# Nanobody variants against a cyanobacterial Rieske protein

The target is a Rieske-family iron-sulfur cluster-binding protein from Cyanophyceae.

Target sequence: MYNNRRGFLRWLALGLGSLVGWLPGFARRRFALAQGTASGSKASEPEFVKVATLADLKDGPFKVENAFGKNTATLWLVGDPQKEDSLLALDAACPHAGCDVNWRGENFVCPCHGSAFAADGSRTRGPANADLAIYKVKVEKGEIFVAKAS

Starting nanobody, numbered sequentially along the chain: EVQLLESGGGEVQPGGSLRLSCAASGFTIGISLMSWYRQAPGKQREWVSYIDGKGETRYAESVKGRFTISRDNAKNTLYLQMSSLRAEDTAVYYCAKARMLLGDPNLELRVSVWGQGTLVTVKP

Modelled complex:
């Protein structure tokens, strides 16, 4: 569930949204870089899946099909493998109609209706009306892991 | 080039109000998740609020009920209306373009662009 209270996807991750009981006088505040949430308590670790290695990014964006198993998301991994905090895991699905975007050397372009996205997945040309979705990434010993969405 | 430029900071008395603005260029804020952060002297930068592309808003508990995030899509400008200000609200406030990380139960944001910051000082 995630949506609703108003539908923030919800939660926060519960997460995602609403109230995010973030953090205030009440909790957390330490440095939750995002929202805050309601009772914020969340503590579960996401399920990370190995999807690639840093070496796979040596020649630019790297495509990972079926990242979480058969018939699951295709990802584009982007960023500088020498700067682990620059790495992004983009969902290849165009937010307009769901076609997977392709890397064209300088940007991503959706083959279905021509939406375009910068290297970081930000929308630069419609008809898509959102950026590409992204997943949480971590790197351990040169291996790239991505959090499986629930 | 994507840029964010904050303004509206200044000095206020406790209980006062300010409205911060963040002019965005190079992208459309109306489809983006936009956020405010702040950093008090000697502290780590902390999240304050966001508004997503659907217009849904969220606030840190410390500011809930006192701060309101909003945007004007025609001016491509993000706002933070602050009221009932307290000494603990003294900080440099930063506008940010971000995205919510899928698969993260903590709903962390990944910030892609930061503004330069605007100082808010609430006098003791």
């Amino acid at each position: 569930m995630y949506n609703n209270r108003r539908g923030f996807l919800r939660w926060l991750a519960l997460g995602l949204g609403s109230l995010v009981g973030w953090l205030p006088g009440f909790a957390r505040r330490r440095f939750a870089l995002a929202q805050g949430t309601a009772s914020g308590s969340k503590a579960s670790e996401p399920e990370f899946v190995k999807v690639a290695t840093l070496a796979d990014l040596k020649d630019g964006p790297f495509k990972v099909e079926n990242a979480f198993g058969k018939n699951t998301a295709t990802l584009w991994l982007v960023g500088d493998p020498q700067k682990e905090d620059s790495l992004l895991a983009l969902d290849a699905a165009c937010p307009h109609a769901g076609c997977d975007v392709n890397w064209r050397g300088e940007n991503f372009v959706c083959p279905c209706h021509g939406s375009a996205f910068a290297a970081d997945g930000s929308r630069t040309r419609g008809p898509a009306n959102a950026d590409l979705a992204i997943y949480k990434v971590k790197v351990e010993k040169g291996e790239i892991f991505v959090a499986k969405a629930s | 080039e994507v840029q964010l430029l904050e303004s509206g900071g200044g000095e206020v008395q406790p209980g006062g109000s300010l409205r911060l603005s963040c002019a965005a260029s190079g992208f459309t804020i109306g489809i983006s998740l936009m956020s405010w952060y702040r950093q008090a002297p000697g502290k780590q930068r902390e999240w304050v609020s966001y508004i997503d592309g659907k217009g849904e808003t969220r606030y840190a508990e410390s500011v809930k009920g006192r701060f309101t995030i909003s945007r004007d899509n025609a001016k491509n400008t993000l706002y933070l209306q602050m009221s009932s200000l307290r000494a603990e609200d003294t900080a440099v406030y930063y506008c940010a373009k971000a995205r919510m990380l899928l698969g993260d139960p903590n709903l962390e944001l990944r910030v892609s662009v930061w503004g330069q910051g605007t100082l808010v000082t609430v006098k003791p």

All structures and binding outcomes here are computed rather than measured.

## Trial 1

L101D + L107P + R110K scores far below the starting design and gives no reliable binding geometry. In the binder's CDR3, L101 originally lies against target I134 and K136, while R110 hydrogen-bonds to the backbone of target D85 and L87. A carboxylate may suit nonpolar I134 poorly, and lysine lacks arginine's broad array of donors.

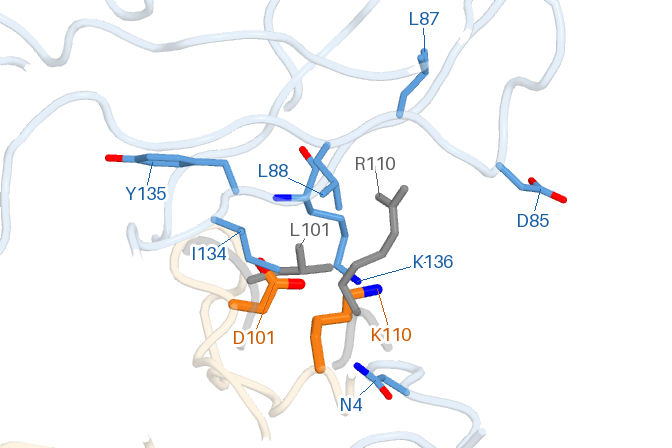
R110K and L101D near target D85, L87, I134 and K136, with old side chains gray, new ones orange and target residues blue. In every panel, a dashed line is a polar contact in that particular model; the discussion ignores those that don't recur across predictions.

## Trial 2

S32N + R99S + E108H is expected to hurt greatly, and the binder's placement becomes uncertain. Binder S32 only grazes target D131, but R99 contacts D120, D131, L132 and I134, and E108 forms a salt bridge with K136. Serine may leave too much space unfilled, and histidine lacks the negative charge.

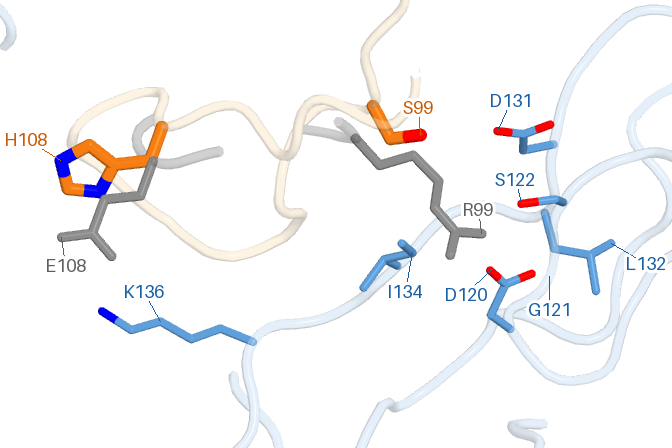
R99S and E108H near target D120, D131, I134 and K136.

## Trial 3

With I31S + P105Y + L107V, predicted affinity decreases sharply and no dependable pose emerges. In the starting binder, I31 of CDR1 rests against target R123 and N129, and P105 meets target P46. Lost nonpolar surface or a less constrained CDR3 could contribute.

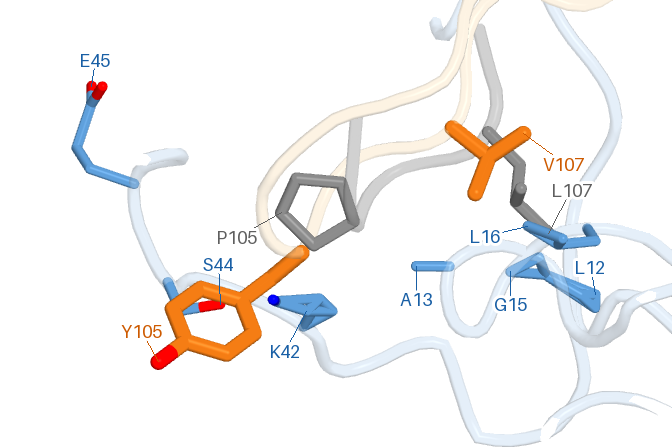
P105Y and L107V overlaid on the earlier pose, near target L12, L16, K42 and E45.

## Trial 4

R58K + G103I + E108D is predicted to be strongly deleterious, leaving the new contacts unresolved. Binder G103 skims target P46 and A147 to A149, where a branched side chain may not fit. Aspartate keeps the charge of binder E108 but may fall short of target K136.

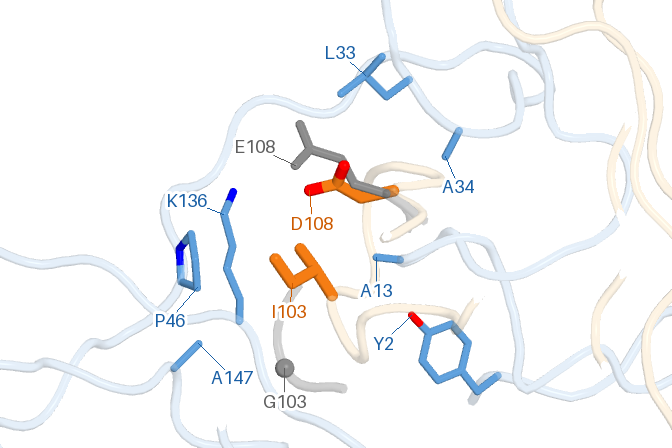
E108D and G103I overlaid on the earlier pose, near target P46, K136 and A147.

## Trial 5

R99I + P105M + N106I scores far below the starting design, without a trustworthy pose. Binder R99 donates hydrogen bonds to the backbone of target D120 and L132, and isoleucine may lack the shape to compensate for their loss. The other mutations alter the loop beside target K42, A43 and P46, so the cause is ambiguous.

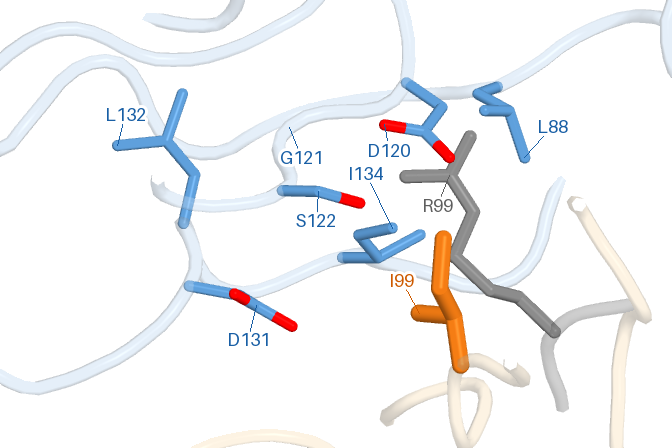
R99I near target D120, D131, L132 and I134.

## Trial 6

E56R + M100G + L107I is expected to hurt severely, and the complex is poorly defined. The old contacts do not explain this: binder M100 merely brushes target I134, and E56 and L107 have no persistent partner. Glycine might make CDR3 too flexible.

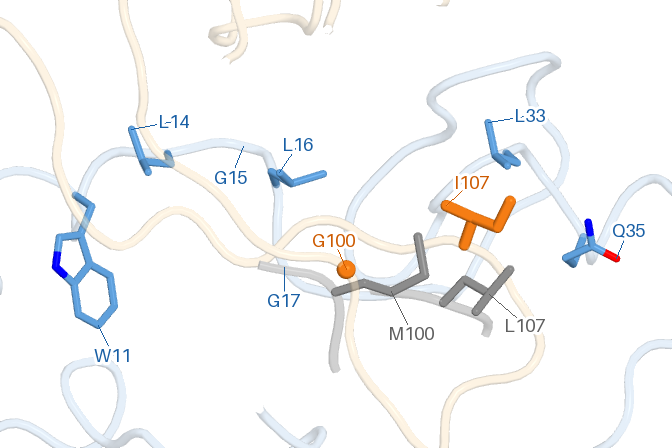
L107I and M100G near target W11, L14, L33 and Q35.

## Trial 7

E56L + L101R + L102V is predicted to be neutral, so the starting design is retained. In a shifted pose, binder R101 keeps target I134 and K136 and adds Y135. Binder V102 retains Y135 and the backbone hydrogen bond to I134, but loses the one to K136 and the packing against A133 and I134. Gains and losses may cancel.

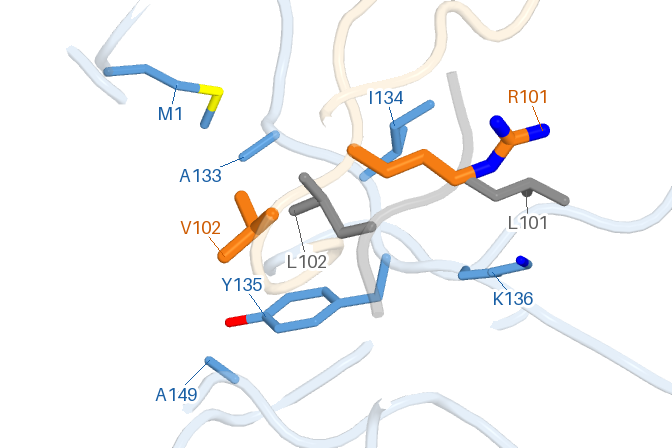
L102V and L101R near target A133, I134, Y135 and K136.

## Trial 8

For I31Y + E56Q + G103V, predicted affinity decreases steeply, and the binder cannot be placed reliably. Tyrosine may crowd target R123 and N129. As in trial 4, a branched residue replaces binder G103, hinting that the loop needs glycine's small size or backbone freedom.

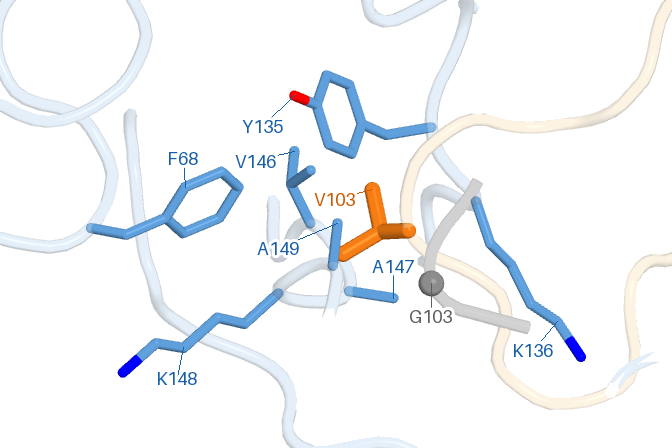
G103V overlaid on the earlier pose, near target Y135, A147, K148 and A149.

## Trial 9

R58H + Y59N + D104E scores far below the starting design, with no settled pose. Binder R58 and Y59 in CDR2 have no lasting target contact, and glutamate preserves the charge of D104 beside target K136. The contacts offer little explanation for so large a drop.

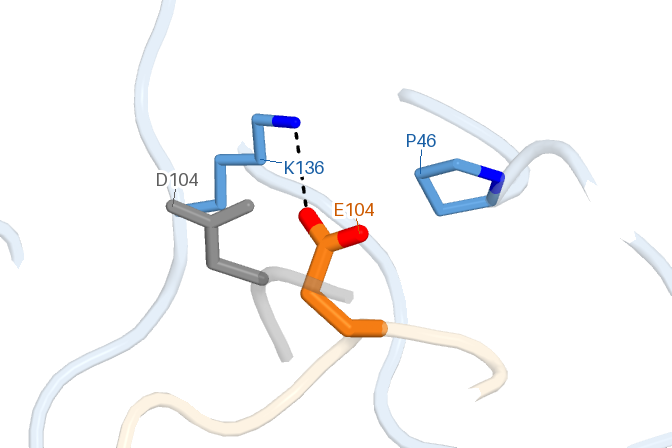
D104E near target P46 and K136.

## Trial 10

R58K + R99W + L107W scores above the starting design and becomes the best design so far. Binder W99 gives up arginine's hydrogen bonds and lies against target L88, D120 and I134. W107 reaches target A34, Q35 and G36, where leucine had no regular partner, while position 58 stays uninvolved.

As the pose shifts, the binder's framework W114 gains target R30, and R110 loses I134. The added aromatic surface plausibly helps, although neither tryptophan is tested alone.

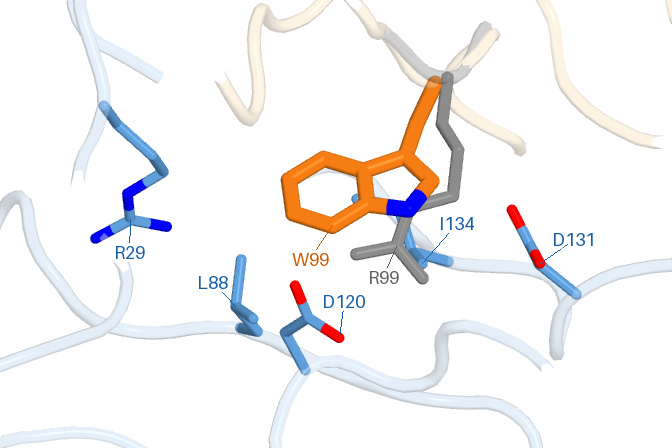
R99W near target L88, D120 and I134, with the old binder overlaid on the new pose.

## Trial 11

I31S + R110Y + S112F is predicted to be strongly deleterious relative to the trial 10 design, and its geometry is uncertain. Tyrosine is unlikely to reproduce the hydrogen bonds from binder R110 to target D85 and L87. Serine also offers less surface than I31 to target R123, N129 and A130.

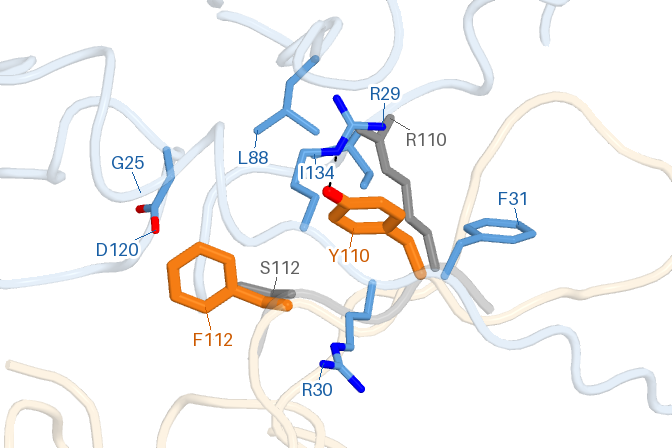
R110Y and S112F near target R29, L88, D120 and I134.

## Trial 12

With K58R + W99F + L101F, predicted affinity increases greatly, making this the best design so far. Position 58 returns to arginine, still without a stable contact. Binder F99 keeps target D120 and I134 and exchanges L88 for G121 and D131. F101 adds target Y135 to leucine's contacts with I134 and K136.

The pose shifts again: binder F27 meets target S122, S32 hydrogen-bonds to D131, and L102 reaches A149. L102 loses its packing against I134 and its backbone bond to K136, and P105 leaves target P46. Phenyl rings may fit especially well around target I134, but their separate contributions are unknown.

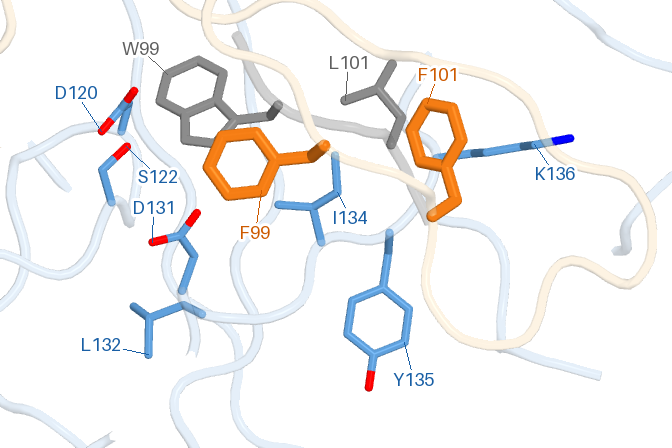
W99F and L101F near target D120, D131, I134 and Y135.

## Trial 13

L102M + E108D + S112D scores far below the trial 12 design and yields no credible pose. Binder S112 hydrogen-bonds to target D120, so aspartate there probably brings repulsion. E108D shortens the reach to target K136, and methionine may fit A133, Y135 and A149 less snugly.

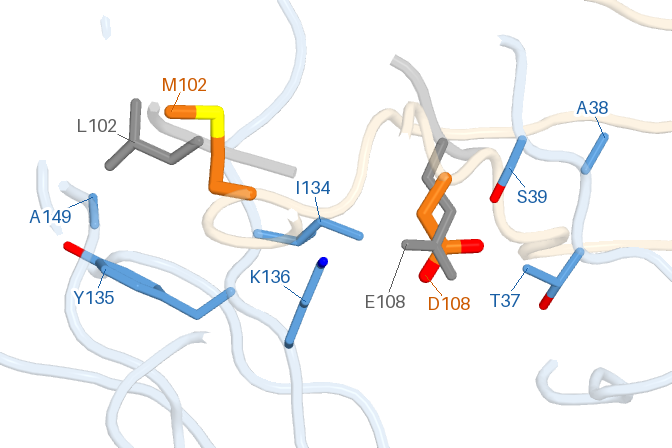
L102M and E108D overlaid on the earlier pose, near target Y135, K136 and A149.

## Trial 14

L33F + F101M + E108D is expected to hurt greatly, and the binder adopts a different pose. Binder M101 keeps phenylalanine's partners, and position 33 remains unengaged. D108 only grazes target K136, so the lost salt bridge is a plausible contributor.

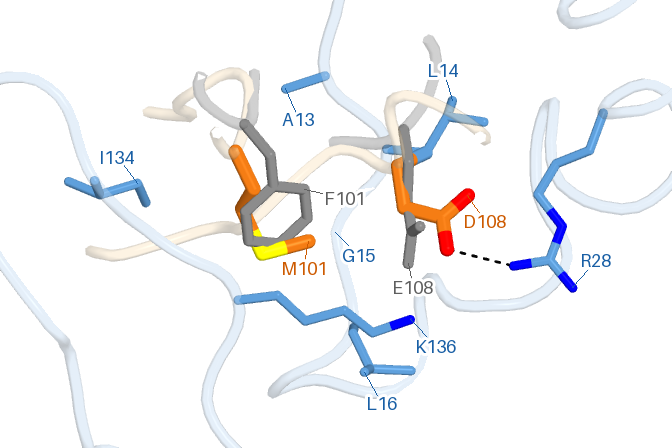
E108D and F101M near target I134 and K136, with the old binder overlaid on the new pose.

## Trial 15

For G26K + F101Y + D104N, predicted affinity decreases sharply, and the pose shifts. Binder Y101 still meets target I134, Y135 and K136, while K26 loses glycine's faint contact with T124. Neutral N104 forfeits the salt bridge that D104 makes with target K136, suggesting that this charge matters.

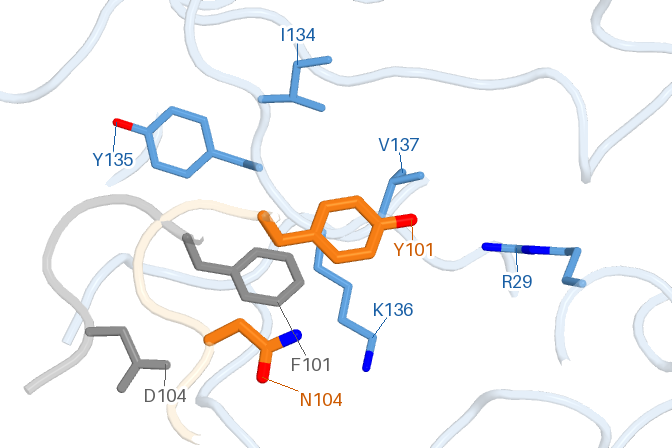
F101Y and D104N near target I134, Y135 and K136.

## Trial 16

G26S + S32P + L102D is predicted to be highly deleterious, with no well-defined complex. Proline removes the hydroxyl of binder S32, a hydrogen-bond partner of target D131. L102D would put a charge against target A133, Y135 and A149, a largely nonpolar patch that probably cannot repay its desolvation.

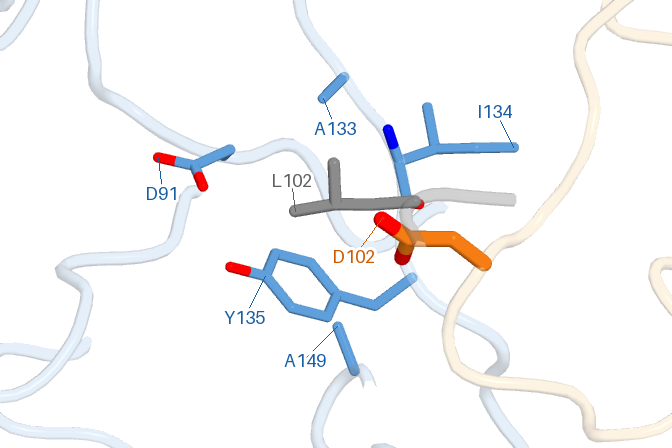
L102D overlaid on the earlier pose, near target A133, Y135 and A149.

## Trial 17

S32G + K97Y + E108R scores far below the best design so far, and its contacts cannot be assigned. Binder S32 and K97 engage target D131 through a hydrogen bond and a salt bridge, respectively, and both side chains are replaced. E108R probably turns attraction to target K136 into repulsion.

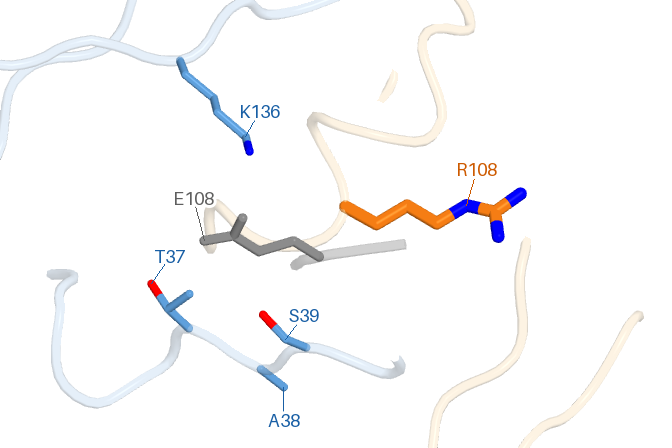
E108R overlaid on the earlier pose, near target A38, S39 and K136.

## Trial 18

I31M + S32N + K97R is expected to hurt severely, leaving the pose in doubt. These binder positions face target S122, R123, N129, A130 and D131. Each mutation keeps the general chemistry, which suggests that side-chain length and shape also matter here.

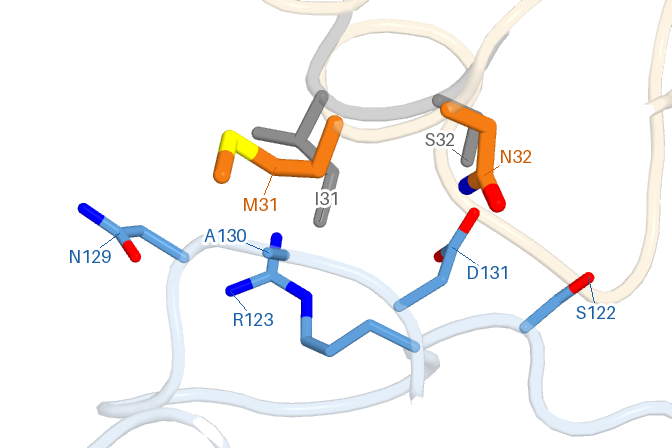
I31M and S32N overlaid on the earlier pose, near target R123, N129 and D131.

## Final design and target preferences

The best design overall comes from trial 12. It carries R99F + L101F + L107W relative to the start, scores far above it, and has a confidently modelled interface.

Final sequence: EVQLLESGGGEVQPGGSLRLSCAASGFTIGISLMSWYRQAPGKQREWVSYIDGKGETRYAESVKGRFTISRDNAKNTLYLQMSSLRAEDTAVYYCAKAFMFLGDPNWELRVSVWGQGTLVTVKP

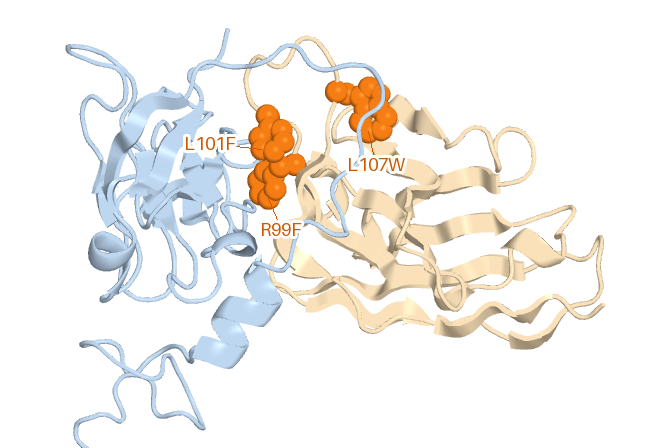
The final complex, with the target pale blue, the binder pale orange and side chains that differ from the start as orange spheres.

The predictions favor a binder whose CDR3 surrounds target I134 with nonpolar surface: phenylalanines at 99 and 101, and leucine at 102, whose backbone pairs with that of I134. Binder W107 now lies along target A38 to G40, in a loop also contacted by framework Y37, W47 and W114.

Around this core, the favored binder offers acidic D104 and E108 to target K136, S32 and K97 to target D131, S112 to target D120, and R110 to the backbone of target D85 and L87. It also keeps I31 against target R123 and N129, and glycine at 103.

Because the mutations come in groups, individual effects remain inferences. The predictions disfavor acidic residues at binder 101, 102 or 112, branching at 103, loss of charge or reach toward target K136, and even conservative changes around target D131.